# Nanobody edits against a DUF2188 domain-containing protein

The binder covers a helical surface on a DUF2188 domain-containing protein from Eubacteriales, where nonpolar side chains lie among charged ones, and reaches an acidic patch beside it. It is a nanobody (VHH) of 121 residues. All structures and binding outcomes here are computer predictions, not measurements.

Target sequence: MPWTKKDYPDSMKNLEESVRNKAIEIANRLLEDDYDEGRAIPIAISQAKEWQDNRGGEAASEITHHLVPEGDKWVLKGKDNEERFEFETKEEAMEKADDLISEKKVKVMIHDSEGNFQKVR

Starting design: QVQLQESGGGLVQAGGSLRLSCAASGRTFNIFAMGWYRQAPGKERELVATITTDGTTNYADSVRGRFTIARDNAKNTVYLQMNSLNPEDTAVYYCNALKIYLGSLLLRDYWGQGTQVTVSS

Co-folded model of the target and the binder:
């Protein structure tokens, strides 16, 4: 049963509207993969709050890492020569980038499959 | 890539207590929503307890008030304290870790191998 902006769990009623809408999106995605509501709703609220805390920082002044295609692989590399990770897929590379962002407050420039700038995270 | 290892299972008399541990390796633990599931012979795997990245807990009705989930991010470990055990709690207990990548809404989860809990009358 998908939630909507007008029909959402009571536990989301006190969230700021943009956070609530993001929580609804995340909860519905978890339900698509058959996670129980009892797990999905708390995760969605927690993740939407994290999303809110981070969205004001996308204009950060310094890029620390780049995610680029190189040949048939995807590479996440930092400013120094010692931080370089290679992956078979963009999905795997994005996973590592999200880990670093959570751990270290890094900023990652993401490129598309042609090597062009796509977005900063 | 994360590996999860459960421990602390065993044989216990009805009314007794056990504390399960799930240690994570390979990735920073704090990015995962953690959960315990259990599966008795001939039954479907069922959710027991969950804890979000920000510490919000939820419990199955059958264990509420008897079981407590907690996480220690410094040790990359989640615990399940099980009190007032009865024979219906007999099952293999599994640890689960879940991450949602908010940009793509990709879901990644990981499962431990399980630890046997047997409650004798």
């Amino acid at each position: 049963m998908p939630w909507t902006k007008k029909d959402y769990p009571d536990s989301m009623k006190n969230l700021e509207e943009s956070v609530r809408n993001k929580a609804i999106e995340i909860a519905n995605r978890l339900l698509e993969d058959d996670y129980d509501e009892g797990r999905a709703i708390p995760i969605a609220i927690s993740q939407a709050k994290e999303w809110q805390d981070n969205r004001g920082g996308e204009a950060a002044s310094e890029i620390t890492h780049h995610l680029v295609p190189e040949g048939d692989k995807w590479v996440l590399k930092g400013k120094d020569n010692e931080e370089r990770f290679e992956f078979e897929t963009k999905e795997e590379a994005m996973e590592k980038a999200d880990d670093l962002i959570s751990e270290k407050k890094v900023k990652v420039m993401i490129h598309d499959s042609e090597g062009n700038f796509q977005k900063v995270r | 890539q994360v590996q999860l290892q459960e421990s602390g299972g065993g044989l216990v008399q009805a009314g007794g207590s056990l504390r399960l541990s799930c240690a994570a390796s390979g990735r920073t633990f704090n990015i995962f929503a953690m959960g315990w599931y259990r599966q008795a012979p001939g039954k479907e795997r069922e959710l027991v307890a969950t804890i979000t990245t920000d510490g919000t807990t939820n419990y199955a009705d059958s264990v509420r008030g008897r079981f407590t989930i907690a996480r220690d991010n410094a040790k990359n470990t989640v615990y399940l304290q099980m009190n007032s055990l009865n024979p219906e709690d007999t099952a293999v207990y599994y640890c689960n870790a879940l991450k949602i990548y908010l940009g793509s809404l990709l879901l990644r989860d990981y499962w431990g191998q399980g630890t046997q809990v047997t409650v004798s009358s």

Residues are numbered sequentially along each chain, not by an antibody scheme. At the start, the binder's CDR2 lies against target P42, I43 and S46, while CDR3 covers target I26, R29, L30 and Y35. Target R39 meets all three CDRs and the framework, and the acidic patch includes E95, D98 and D99. Each variant is made from the running best, initially the starting design, and compared with it.

## 1. T52M

Binder T52, in CDR2, rests against target P42, I43 and S46. T52M likely disfavors complex formation and is not kept. The model cannot place the variant reliably, so its contacts are unknown. Methionine may be too long for a spot so close to the target helix.

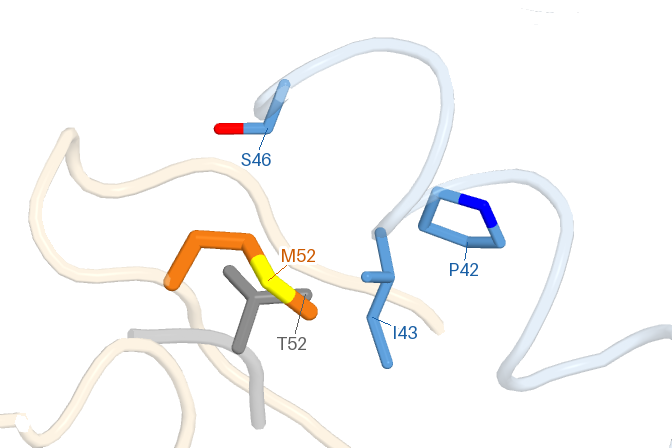
T52M beside target P42, I43 and S46, with the old side chain in gray, the new one in orange and target residues in blue. These views use one predicted model apiece and draw its polar contacts as dashes; the text counts only contacts that most of the models share.

## 2. A33Y

Binder A33, in CDR1, touches target I43 and forms a backbone hydrogen bond with R39. The A33Y variant is thought to leave this binder about as able to bind the target, and alanine stays. Tyrosine keeps both interactions and adds packing and hydrogen bonds with target S46 and Q47. Losses elsewhere may cancel that gain, including the bond from binder D54 to target S46 and the salt bridge from binder R27 to target D99.

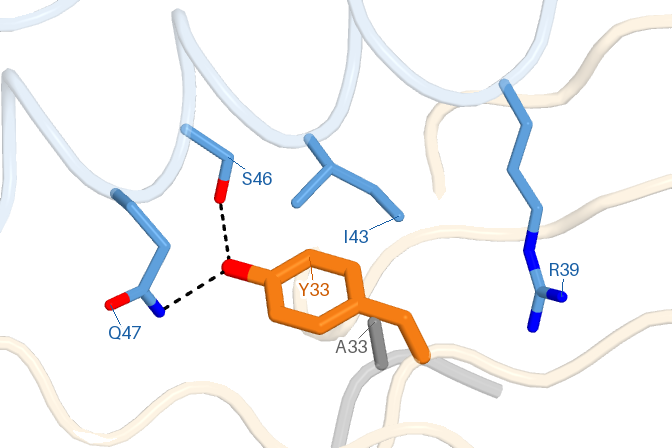
A33Y with target R39, I43, S46 and Q47.

## 3. R27Y

Binder R27, in CDR1, forms salt bridges with target E95 and D99. Following R27Y, this binder is predicted to bind the target more weakly, so the edit is dropped. No dependable pose emerges. Tyrosine is neutral, and the loss of a positive charge facing the acidic patch is a plausible cause.

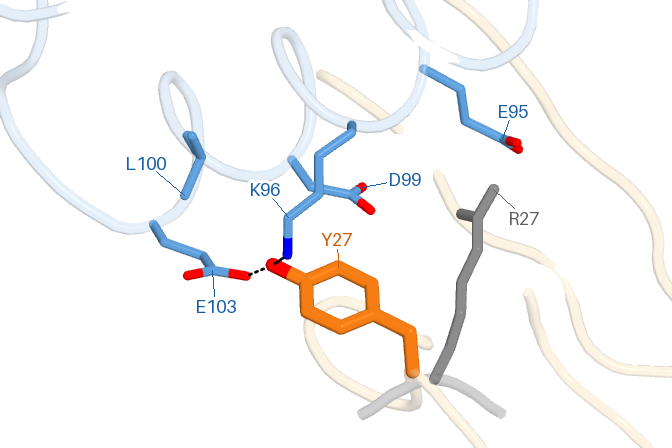
R27Y near target E95, K96, D99, L100 and E103.

## 4. T28I

Binder T28, also in CDR1, has no lasting contact with the target. Variant T28I is annotated as affinity-lowering in the prediction and is set aside. Its placement is uncertain, and the earlier contacts do not explain the result.

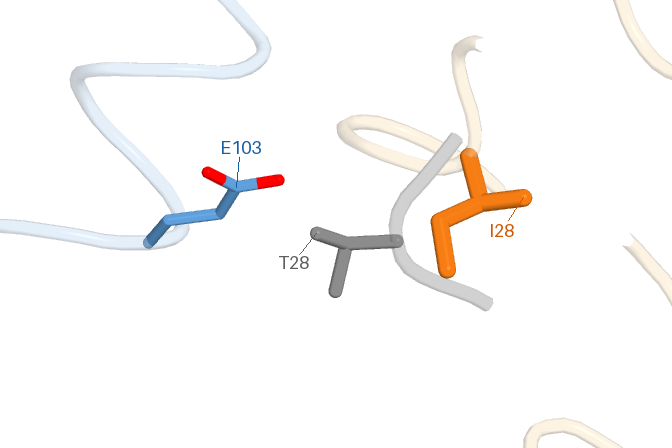
T28I near target E103, with the variant laid onto the earlier design's pose.

## 5. L98I/I100L

In CDR3, binder L98 lies against target Y35 and R39, and binder I100 against target L30 and I43. L98I/I100L likely disfavors complex formation and is not carried forward. The model settles on no clear pose. Both edits preserve size and hydrophobicity while moving a branch point, so side-chain shape may matter here, though either edit could be responsible.

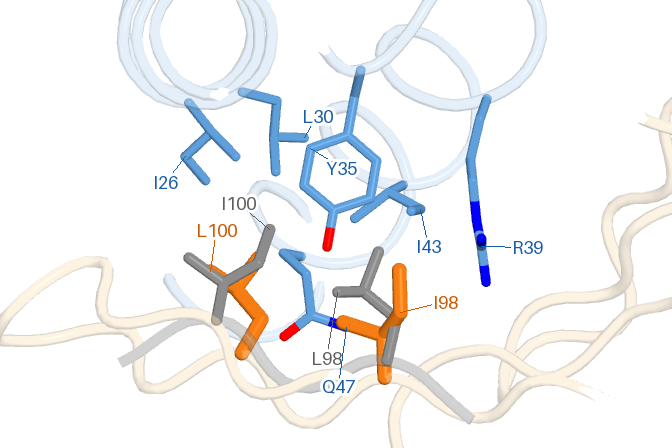
L98I/I100L among target I26, L30, Y35, R39, I43 and Q47.

## 6. T52F

This edit puts an aromatic ring where binder T52 meets target P42, I43 and S46. The T52F variant is thought to leave this binder less able to bind the target, and threonine remains. As with methionine, there is no trustworthy pose. Together the two results suggest little room for a large hydrophobic group.

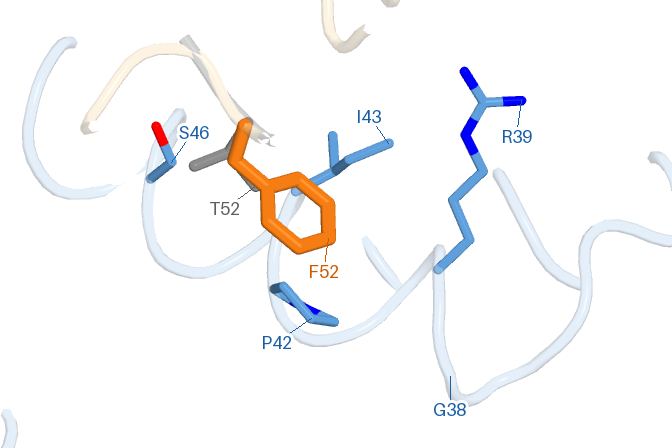
T52F laid onto the earlier design's pose, beside target G38, R39, P42, I43 and S46.

## 7. K99R

Binder K99, in CDR3, makes no consistent target contact. Following K99R, this binder is predicted to bind the target more strongly, and the variant becomes the running best. Arginine lies against target D98 and D99, forming a hydrogen bond to the D98 backbone and a salt bridge with D99. The charge is unchanged, so the benefit probably comes from the reach and extra hydrogen-bond donors of the guanidinium group.

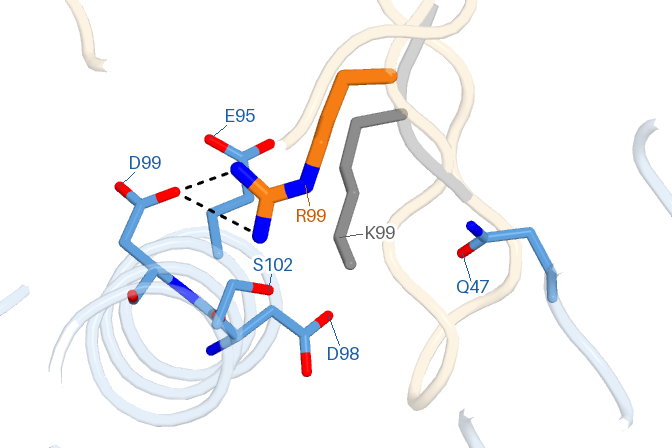
K99R with target Q47, E95, D98, D99 and S102.

## 8. L107G

Binder L107, in CDR3, nestles among target R29, L30, D33 and Y35. Variant L107G is annotated as affinity-lowering by the model and is discarded. Its pose is unresolved. Glycine removes the side chain that covers this partly nonpolar surface, and it may also loosen the loop.

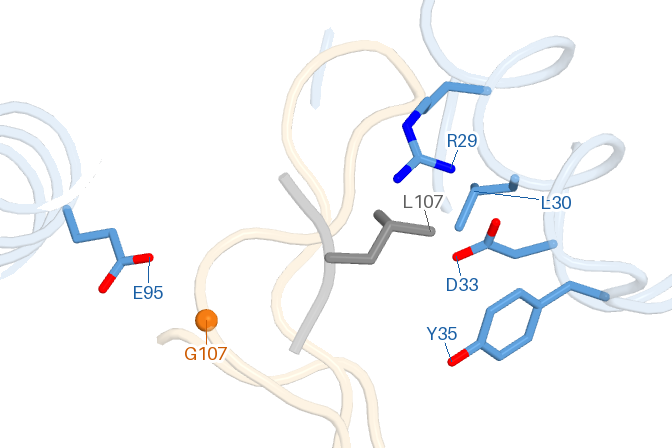
L107G laid onto the earlier design's pose, near target R29, L30, D33, Y35 and E95.

## 9. L102K/L107Y

In the running best, binder L102 touches target Q47 and W51, while binder L107 sits against target R29, L30, D33 and Y35. L102K/L107Y likely disfavors complex formation by a large margin, so both leucines stay. The variant has no reliable placement. Lysine brings a charge to a nonpolar contact and tyrosine may crowd the other site, but their effects cannot be separated.

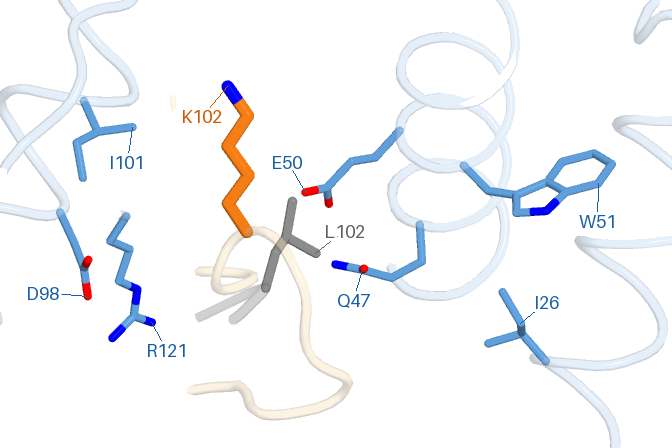
L102K with surrounding target residues, including I26, Q47, E50 and W51.

## 10. G35E/R99H

Binder G35, in CDR1, only grazes target R39, and binder R99 engages target D98 and D99. The G35E/R99H variant is thought to leave this binder far less able to bind the target and is not adopted. The model offers no firm pose. Histidine is shorter than arginine and mostly neutral, so it probably gives up the salt bridge. Glutamate could pair with target R39 in principle but may not fit where glycine does. Either edit could account for the drop.

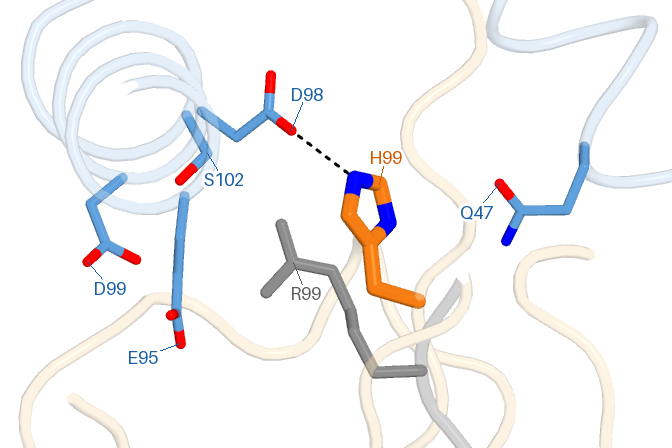
R99H near target Q47, E95, D98, D99 and S102.

## 11. L105F

Binder L105, in CDR3, lies along target E25 and R29 and forms a backbone hydrogen bond with R29. Following L105F, this binder is expected to bind the target more weakly, and leucine is retained. The new contacts cannot be read with confidence. A rigid ring may fit less well than leucine against the aliphatic stems of these charged residues.

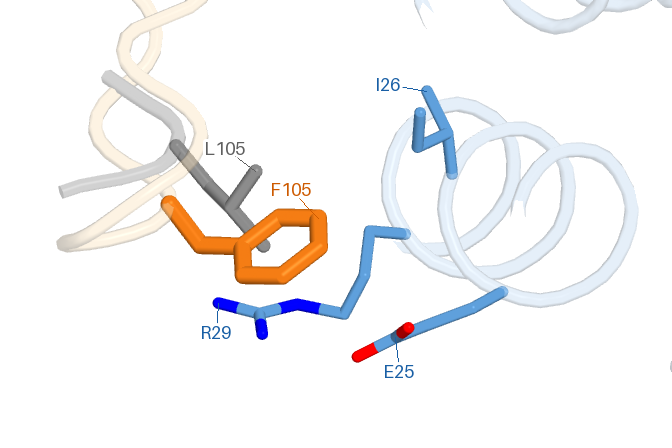
L105F beside target E25, I26 and R29.

## 12. A33V

Binder A33 still touches target I43 and holds R39 through a backbone hydrogen bond. Variant A33V is annotated as affinity-lowering in the calculation and is left behind. Valine keeps the I43 contact but loses the bond to R39. Binder T52 also leaves target P42, although CDR2 gains hydrogen bonds to target S46 and E50. Since the larger tyrosine is tolerated, the likelier problem is valine's branching next to the backbone.

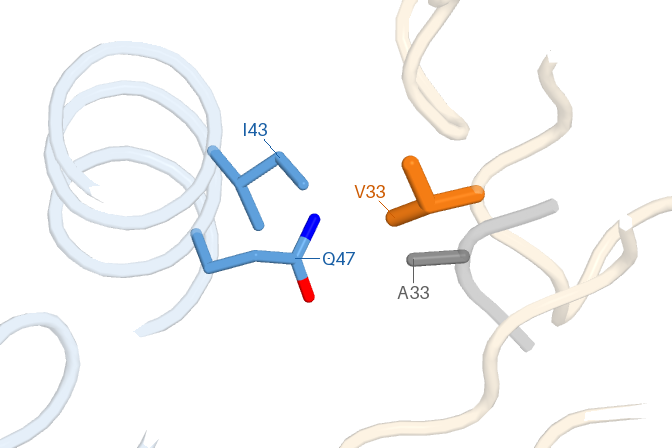
A33V with target I43 and Q47.

## 13. T56S/L105D

Binder T56, in CDR2, just brushes target P42, and binder L105 rests on target E25 and R29. T56S/L105D likely disfavors complex formation severely, and neither edit is kept. No convincing pose is found. Aspartate removes nonpolar surface and puts a negative charge near target E25. With the phenylalanine result, this suggests that leucine suits the site, though T56S may contribute.

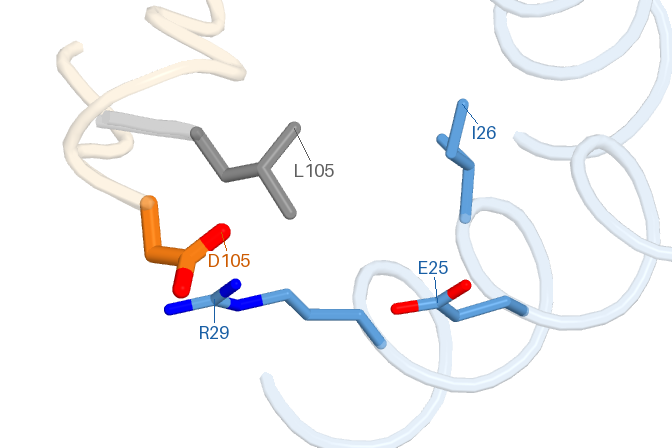
L105D beside target E25, I26 and R29.

## 14. R108D

Binder R108, in CDR3, forms a salt bridge with target E95. The R108D variant is thought to leave this binder better able to bind the target, and it takes over as the running best.

The pose shifts, and aspartate pairs with target K77 on a strand, despite the like charge of nearby E70. Binder T28 now touches target P69 and E114. Binder R27 loses its salt bridge to target D99, and binder Y37 its hydrogen bond to target R39. The gain may reflect the whole new arrangement as much as the K77 pairing.

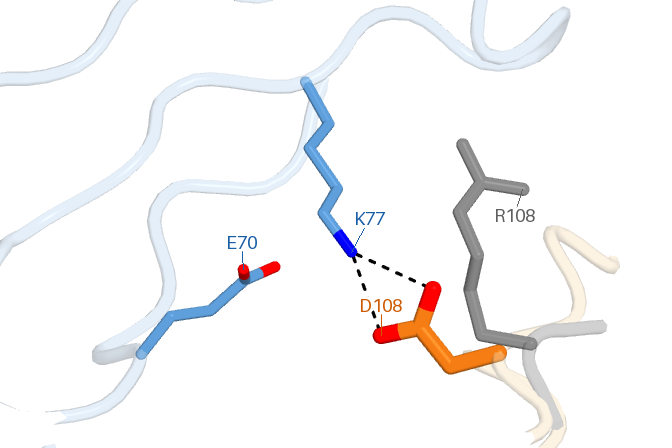
R108D with target E70 and K77, the old binder laid onto the new pose.

## 15. D54E/S104T

Binder D54, in CDR2, hydrogen-bonds to target S46, and in the shifted pose binder S104, in CDR3, does the same with target H66. Following D54E/S104T, this binder is predicted to bind the target more strongly, and both edits are carried forward.

Both bonds survive. The longer glutamate also leans on target S46, while threonine fits against target I63, T64, H66 and K79. Binder L102 gains a backbone hydrogen bond with target H66. Each edit adds a carbon while keeping its polar group, which may tighten the fit, but neither can be credited alone.

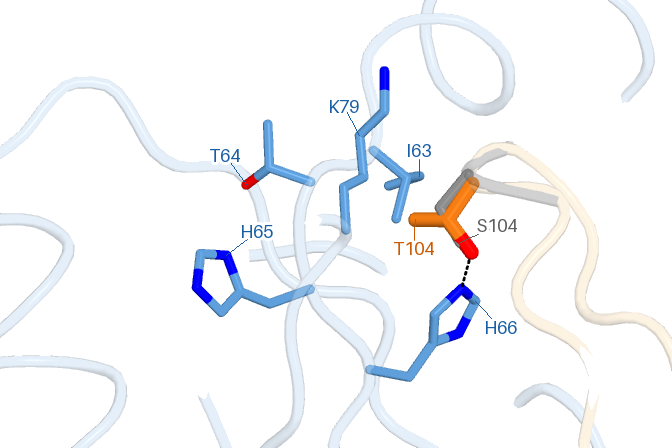
S104T among target I63, T64, H65, H66 and K79.

## 16. R27K/I31V

In CDR1, binder R27 now only skims target S113 and E114, and binder I31 rests on target G115 and N116. Variant R27K/I31V is annotated as affinity-enhancing in the prediction and becomes the running best.

Lysine and valine keep the same contacts, which therefore do not explain the gain. Elsewhere, binder R99 trades target Q47 and E50 for hydrogen bonds to H111 and the G115 backbone. The smaller side chains may let the loops settle differently, though the role of each edit is unknown.

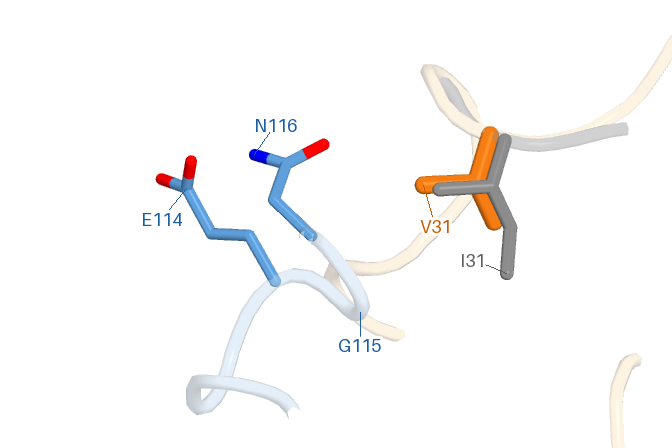
I31V beside target E114, G115 and N116.

## The resulting design

The last variant is the overall best and carries R27K/I31V/D54E/K99R/S104T/R108D. It is predicted to bind far better than the starting design, and its interface is modelled with confidence.

Final design: QVQLQESGGGLVQAGGSLRLSCAASGKTFNVFAMGWYRQAPGKERELVATITTEGTTNYADSVRGRFTIARDNAKNTVYLQMNSLNPEDTAVYYCNALRIYLGTLLLDDYWGQGTQVTVSS

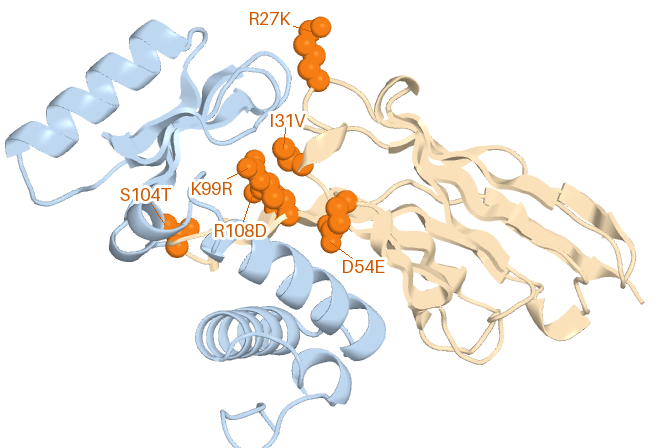
The whole final complex, with the target in pale blue, the binder in pale orange and side chains that differ from the start as orange spheres.

## What this target wants from a binder

The predictions favor a binder that surrounds target R39, with backbone hydrogen bonds from binder A33 and M34 and further bonds from T50 and N96. They also favor aliphatic side chains at binder 98, 100, 102, 105 and 107, covering target I26, R29, L30, Y35, I43 and W51. A compact threonine suits binder 52, against target P42 and S46.

Beyond the helices, the favored pose reaches the target's strands and their adjoining loops. Binder R99 donates hydrogen bonds to target H111 and G115, binder Y101 lies over target H66 and V68, and binder D108 pairs with target K77. Binder T104 and E54 combine hydrogen bonding with packing at target H66 and S46, respectively, although they are tested only together.

The predictions argue against large hydrophobic groups at binder 52, valine at 33, phenylalanine at 105 and glycine at 107. Tyrosine at 27 and isoleucine at 28 are also disfavored, at least in the starting pose. The largest predicted losses come from paired edits that put a charge at binder 35, 102 or 105, so those charges are best avoided even though none is tested alone.